Nanobody substitutions against polyhydroxyalkanoic acid synthase

The surface covered by this nanobody, on a polyhydroxyalkanoic acid synthase from Pseudomonadota, combined a hydrophobic helical patch, a charged edge and short glycine-containing loops. All statements about binding here, structures and outcomes alike, were computed rather than measured.

Target sequence: MPDIHIHRDHDLGLARAREIAWKWAEEAEKKFEMECTVIEGEDSDTVEFKRSGVSGELVVAADHFDLQAKLGFLMGAFAGTIQGEIEKNLDALLAGSKGAPRPAAKKAAARKGKGA

Starting nanobody: EVQLVESGGGVVQPGGSLRLSCAASGFLIRDYTMYWYRQAAGIERELIASIFSSGLILYVDSVKGRFTISRDNSENTMYLQMNSLRAEDTGLYYCAKGPSPRGSRGYSLDETIDVWGQGTLVTVSS

A model of the two together, with the target as the first chain:
Amino acid sequence: MPDIHIHRDHDLGLARAREIAWKWAEEAEKKFEMECTVIEGEDSDTVEFKRSGVSGELVVAADHFDLQAKLGFLMGAFAGTIQGEIEKNLDALLAGSKGAPRPAAKKAAARKGKGA
Amino acid sequence: EVQLVESGGGVVQPGGSLRLSCAASGFLIRDYTMYWYRQAAGIERELIASIFSSGLILYVDSVKGRFTISRDNSENTMYLQMNSLRAEDTGLYYCAKGPSPRGSRGYSLDETIDVWGQGTLVTVSS
């Protein structure tokens, strides 16, 4: 079972969700010193993130975000505090989502990655 | 040689304050996550606060709002300001150096503390 589980519904669509996830990953690297890896899929992306004592993933979908993380011995006592900080950060990105230079209108989504 | 030396412990009454210091040598504290732990008699050590190399600070709920971690990178010293002390805060306080967050050892959930200090005793007695 994960030590942290955060779920947020949205209706932004995958393109806008990807922009938010990219910003989330940059902030995670700066603030929490995470190493983030983006794995793009056709229907959703996964942002894997890790550092000493923390490992997890953020699922990026057209209609939701789902973040799960495990905390090791070093970080486990902070689980509630870390969850609160991640929720605050993600909520701020969702509320202030203006990452795209244009509105998230009906645009053809560019496929990325290879079918696997 | 990497060393951590805590100081500043003592006896205080409930509601009182103490400031602990953790002087580091052999490494730069700004490059690592640094921790404060405490251990009451007969209990395992518990993590109470950390400061990341980035400057991000985390506290456990039992000390949030009462304790403040800080560091002075020019003196290579970490501090713990403890206010509104309670009897349950009595214990031996340790500073600790974590592994590099981006170290060559890779990332693991089973990371251990690299270096412990010897501890400084805090007694909160009525």

Numbering runs sequentially along each chain, not by an antibody scheme. At the start, the nanobody's second binding loop, CDR2, and nearby framework covered the target's Phe32, Met75, Phe78 and Ile82. CDR2 also hydrogen-bonded to target Glu33, and CDR1 to target Arg51, while CDR3 lay across the target loops containing Gly53 and Leu74. Each step applied its substitutions to the best design so far.

Step 1 changed tyrosine 59 to tryptophan in CDR2 and arginine 102 to histidine in CDR3, and scored above the start. Position 59 kept its hydrogen bond to target Thr81, made through its backbone and so available to either side chain. His102 bonded to the backbone of target Glu33, where arginine had found no lasting partner, and the binder's Glu111 gained contact with target Gly53. These additions may have helped, and both substitutions were kept.

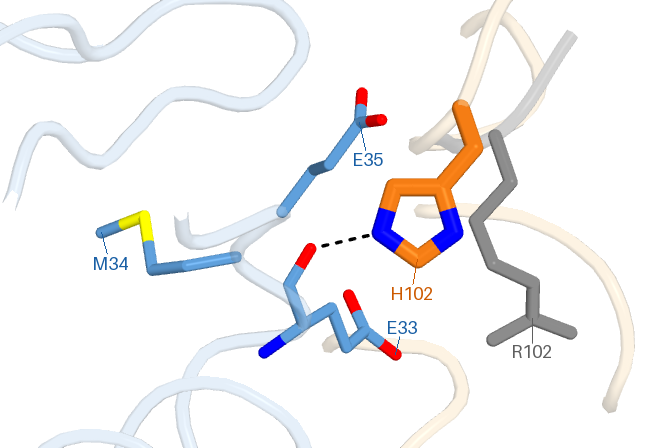
Arginine 102 to histidine, with the old side chain gray, the new one orange, and target Glu33, Met34 and Glu35 blue. Here and below, any dashes link polar atoms that lie close in one sampled model; the discussion ignores those that don't recur across predictions.

Step 2 combined proline 99 to glutamate, serine 108 to tyrosine and glutamate 111 to aspartate, all in CDR3. It scored far below the best design so far, and the variant could not be placed reliably. Glu111 had formed a salt bridge with target Arg51 and a hydrogen bond with target Ser52. Shortening it while removing a rigid proline may have unsettled the loop.

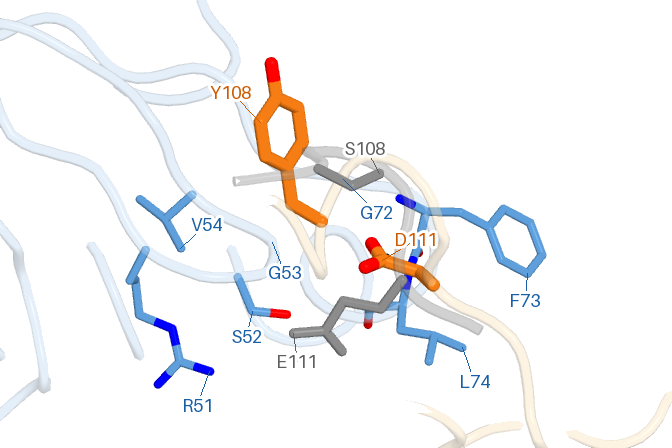
Glutamate 111 to aspartate and serine 108 to tyrosine, near target Arg51, Ser52, Gly53 and Leu74.

Proline 99 to glutamate and serine 108 to tyrosine returned in step 3, with isoleucine 113 to valine, and scored far below the step 1 design. Previously, Pro99 had grazed target Ser52, Ser108 had bonded backbone to backbone with target Gly53, and Ile113 had rested on target Leu74. No dependable structure emerged to show what replaced these contacts.

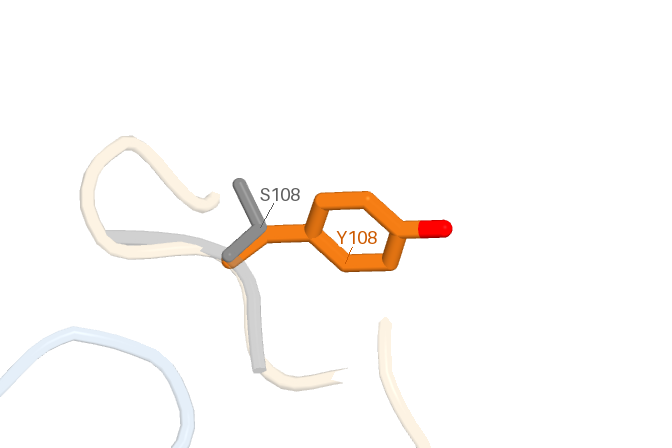
Serine 108 to tyrosine, with no target residue near enough to draw.

In step 4, phenylalanine 52 to asparagine, serine 54 to arginine and isoleucine 113 to phenylalanine scored below the best design so far. The Phe52 ring had lain against target Phe32, Glu33, Arg51 and Met75. The small, polar asparagine kept only Glu33 of these, adding a bond to the backbone of target Lys31. Arg54 lost serine's hydrogen bonds, while Phe113 still met target Leu74. CDR1 also lost contact with target Arg51 and Met75, suggesting that the disturbance spread beyond CDR2.

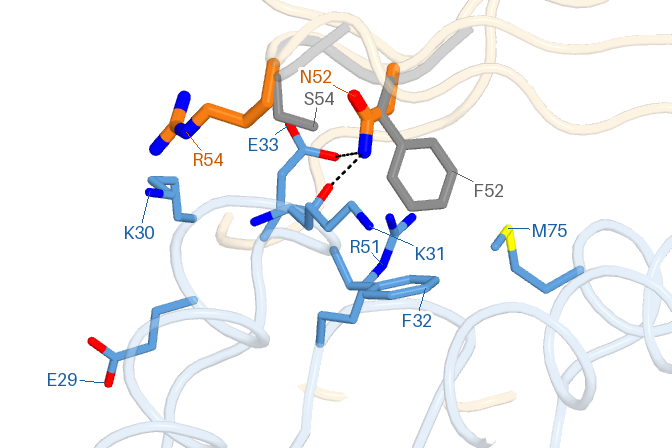
Phenylalanine 52 to asparagine and serine 54 to arginine, beside target Lys31, Phe32, Glu33, Arg51 and Met75.

Step 5 changed tyrosine 35 to serine in CDR1, with proline 101 to leucine and isoleucine 113 to proline in CDR3. The result scored far below the best design so far and had no trustworthy placement. Tyr35 had covered target Met75 and Phe78, Pro101 had met target Glu33 and Ser52, and Ile113 had touched target Leu74. Removing a ring and relocating a proline plausibly altered both packing and loop shape.

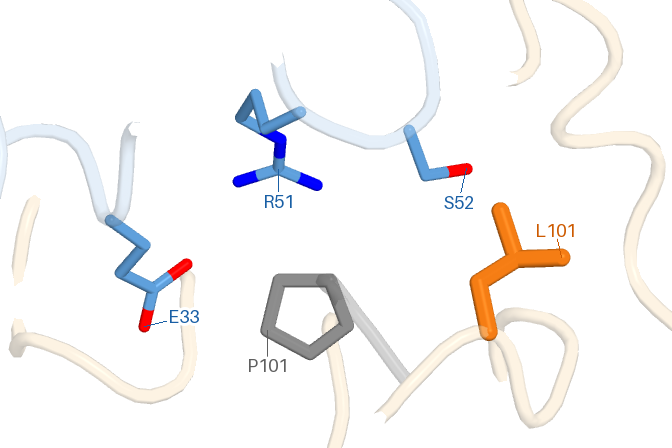
Proline 101 to leucine, overlaid on the earlier design's pose, with target Glu33, Arg51 and Ser52.

Leucine 58 to methionine, serine 108 to tyrosine and glutamate 111 to aspartate made up step 6, which scored far below the best design so far. Met58 kept leucine's helix contacts and added target Phe32. Tyr108 bonded to target Glu35 and took over target Lys50 and Arg51 from the binder's Tyr107. Asp111 exchanged the bonds to target Arg51 and Ser52 for bonds to the backbone of target Leu74 and Met75. These trades did not clearly explain so large a fall.

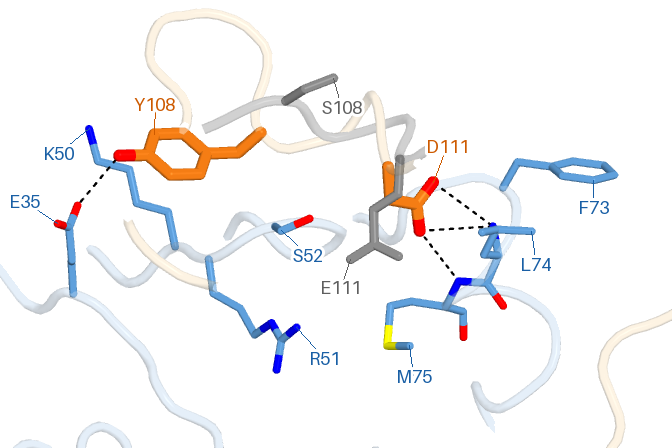
Glutamate 111 to aspartate and serine 108 to tyrosine, with target Glu35, Lys50, Arg51, Leu74 and Met75.

Step 7 tried serine 53 to lysine, leucine 58 to isoleucine and proline 101 to lysine, scoring far below the best design so far. The complex was too uncertain to read. Ser53 and Pro101 had both contacted target Glu33, so lysines might have seemed a good match in charge, but their length may not have fitted. Isoleucine's different branching could also have disturbed packing against target Phe78 and Ile82.

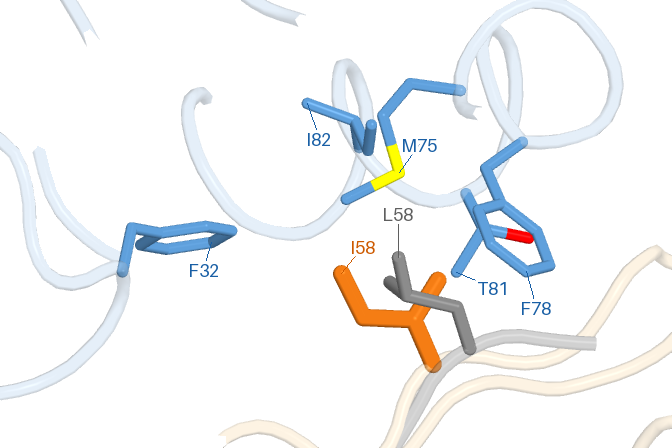
Leucine 58 to isoleucine, among target Phe32, Met75, Phe78, Thr81 and Ile82.

With serine 100 to asparagine and aspartate 114 to leucine, step 8 scored far below the best design so far. Ser100 had only brushed target Ser52, and Asp114 and both new residues lacked stable contacts. Yet Glu111 lost its bonds to target Arg51 and Ser52, and Tyr107 left target Lys50, suggesting an indirect effect on CDR3's shape.

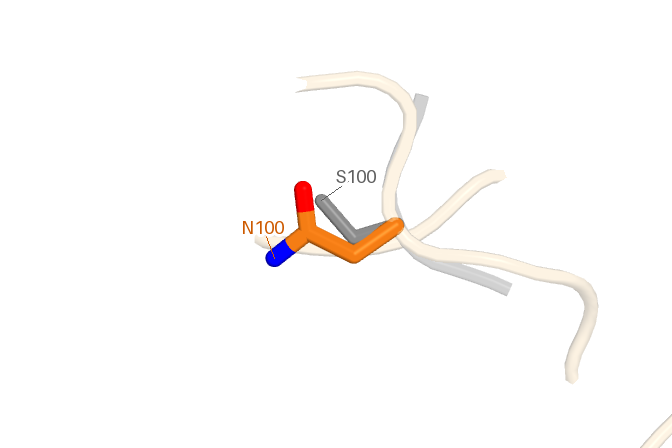
Serine 100 to asparagine, with no target residue within drawing distance.

Step 9 changed isoleucine 57 to threonine, glutamate 111 to aspartate and isoleucine 113 to valine, and scored above the step 1 design. Asp111 gave up the salt bridge and hydrogen-bonded to the backbone of target Phe73, Leu74 and Met75. A short carboxylate suits a loop's exposed backbone NH groups, although similar bonding had not been enough in step 6. Position 57 stayed off the target, Val113 eased away from target Leu74, and Trp59 settled against target Thr81. All three substitutions were carried forward, their separate contributions unknown.

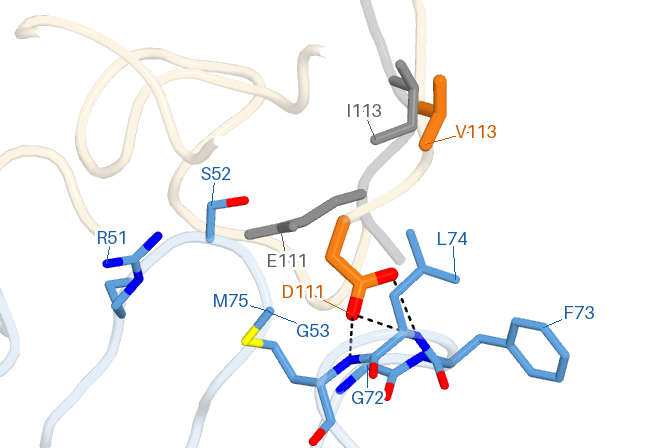
Glutamate 111 to aspartate and isoleucine 113 to valine, beside target Gly53, Gly72, Phe73, Leu74 and Met75.

Tyrosine 32 to serine, serine 108 to tyrosine and threonine 112 to alanine, in step 10, scored below the new best design. Binder position 32, in CDR1, had no persistent contact either way, and position 112 still only skimmed target Leu74. Tyr108 kept the backbone bond to target Gly53 and added target Glu35, Lys50 and Arg51. The contacts grew, leaving the decline unexplained.

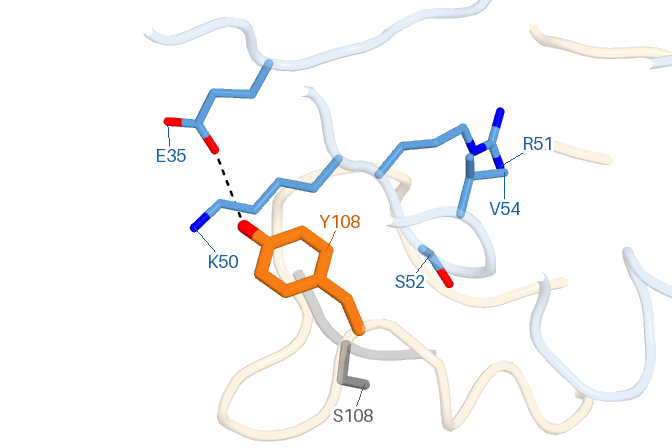
Serine 108 to tyrosine, near target Glu35, Lys50 and Arg51.

Step 11 brought together proline 99 to glutamate, serine 108 to tyrosine and threonine 112 to alanine. It too scored below the step 9 design. Tyr108 and Ala112 behaved as in step 10, but Glu99 lost proline's contact with target Ser52. At target Glu33, His102 lost a hydrogen bond while Ser54 gained one, so no single cause stood out.

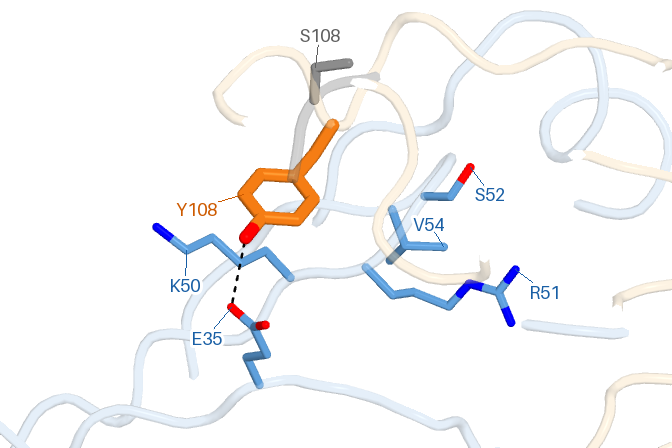
Serine 108 to tyrosine, with target Glu35, Lys50, Arg51, Ser52 and Val54.

In step 12, phenylalanine 52 to leucine, proline 101 to tyrosine and threonine 112 to glycine scored far below the best design so far. Leu52 still touched target Arg51 but no longer reached target Phe32 or Met75, hinting that a smaller hydrophobic group could not replace the ring. Tyr101 lost the backbone bond to target Ser52, and His102 its bond to target Glu33. Gly112 remained peripheral but may have loosened the loop.

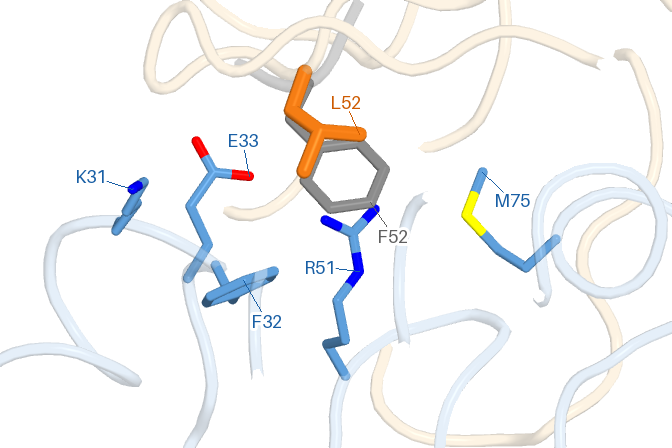
Phenylalanine 52 to leucine, facing target Phe32, Glu33, Arg51 and Met75.

Step 13 changed aspartate 111 to serine and valine 113 to isoleucine, and the pair scored below the best design so far. Ser111 bonded to target Ser52 but abandoned the backbone of target Phe73, Leu74 and Met75. Ile113 restored fuller contact with target Leu74, which apparently did not compensate for losing the carboxylate's bonds.

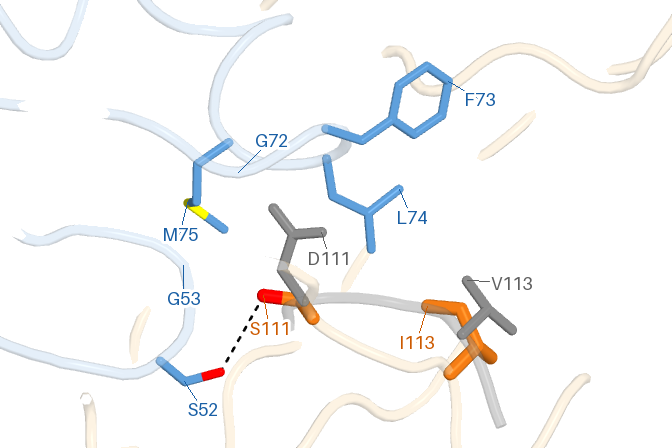
Aspartate 111 to serine and valine 113 to isoleucine, near target Ser52, Phe73, Leu74 and Met75.

Threonine 33 to isoleucine, serine 54 to arginine and tyrosine 107 to valine followed in step 14, scoring far below the best design so far. Ile33, lacking a hydroxyl, merely leaned on target Arg51 where threonine had bonded. Val107 lost target Glu35 and Lys50. Arg54 formed a salt bridge with target Glu33 and bonded to the backbone of target Lys30, but Ser54's bonds and Ser53's backbone bond disappeared. The new charge pair seemed not to repay those losses.

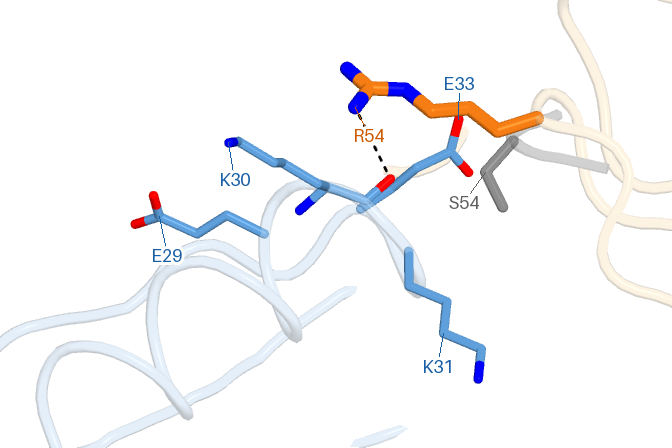
Serine 54 to arginine, beside target Glu29, Lys30, Lys31 and Glu33.

Step 15 combined proline 99 to glutamate, serine 108 to tyrosine and aspartate 114 to leucine. It scored above the step 9 design, and all three were kept. Glu99 hydrogen-bonded to target Ser52, which proline had simply rested against. Tyr108 made only the backbone bond to target Gly53, and Leu114 stayed clear of the target. Elsewhere, Tyr35, Ser54 and Leu56 gained contact with target Phe78, Lys31 and Glu85, respectively. This variant differed from step 11 only at positions 112 and 114, so retaining Thr112, adding Leu114 or both probably helped seat the loop.

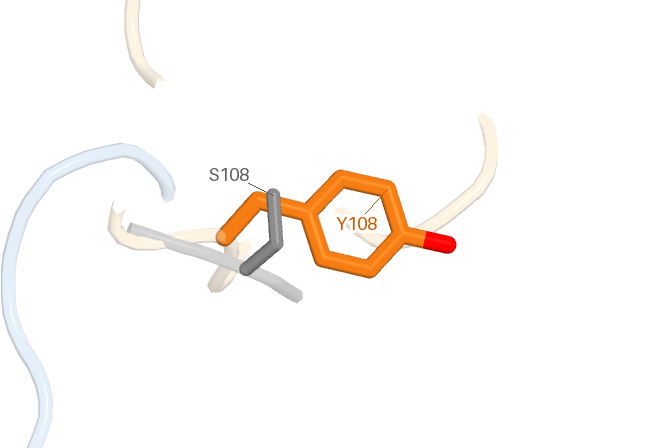
Serine 108 to tyrosine, with no target residue close enough to appear.

Step 16 changed threonine 57 to isoleucine, serine 100 to asparagine and threonine 112 to alanine, and scored far below the best design so far. No reliable complex was obtained. The old residues had only grazed target Thr81, Ser52 and Leu74, respectively, so direct contacts could not explain the drop, though their hydroxyls may have supported the nanobody's own loops.

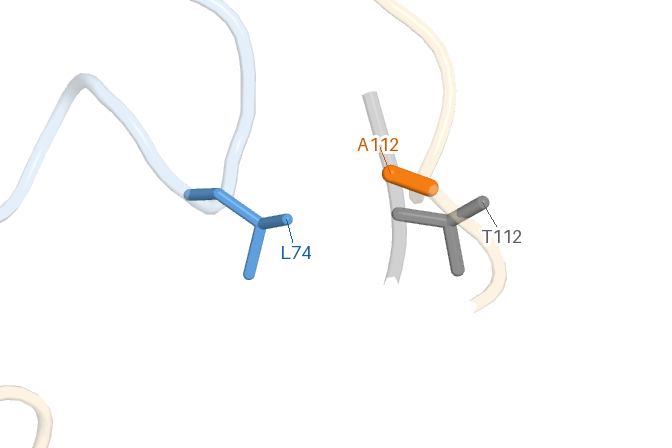
Threonine 112 to alanine, next to target Leu74.

The step 15 design was the best overall. It carried the substitutions of steps 1, 9 and 15, scored far above the start and had a confidently predicted interface.

Final nanobody: EVQLVESGGGVVQPGGSLRLSCAASGFLIRDYTMYWYRQAAGIERELIASIFSSGLTLWVDSVKGRFTISRDNSENTMYLQMNSLRAEDTGLYYCAKGESPHGSRGYYLDDTVLVWGQGTLVTVSS

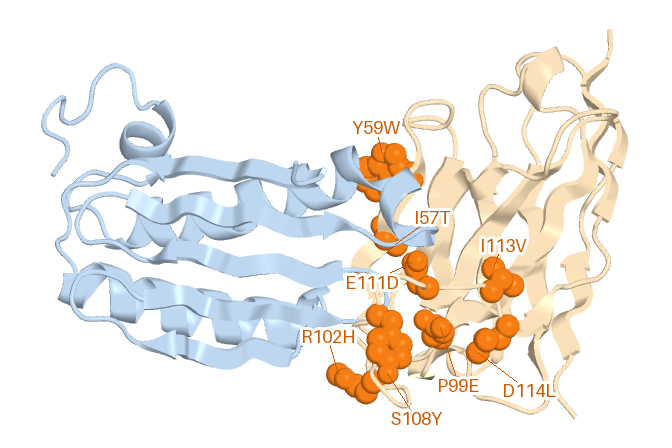
The whole final complex, with the target pale blue, the binder pale orange and side chains that differ from the start as orange spheres.

Taken together, the predictions favored aromatic and aliphatic cover for the target's Phe32, Leu74, Met75, Phe78 and Ile82, supplied by the binder's Tyr35, Leu47, Phe52, Leu56, Leu58 and Val60. At the charged edge they favored small hydroxyl residues, with Thr33 bonding to target Arg51, and Ser53 and Ser54 to target Glu33 and Lys31. In CDR3 they favored engaging the target's backbone, through the short carboxylate of Asp111 at target Phe73 to Met75 and the main chain of Tyr108 and Leu109 at target Gly53 and Phe73. Glu99 added a bond to target Ser52, whereas His102 and Tyr107 ended without steady contacts.

The predictions disfavored designs that shrank binder Phe52 or Tyr35, put long basic residues at binder positions 53 or 54, or replaced Ser100, Pro101 or Thr112. Because substitutions always came in groups, these were tendencies. Glu99, Tyr108, Asp111, Val113 and Leu114 each appeared in both losing and winning designs, so their predicted value was best judged alongside the rest of the loop.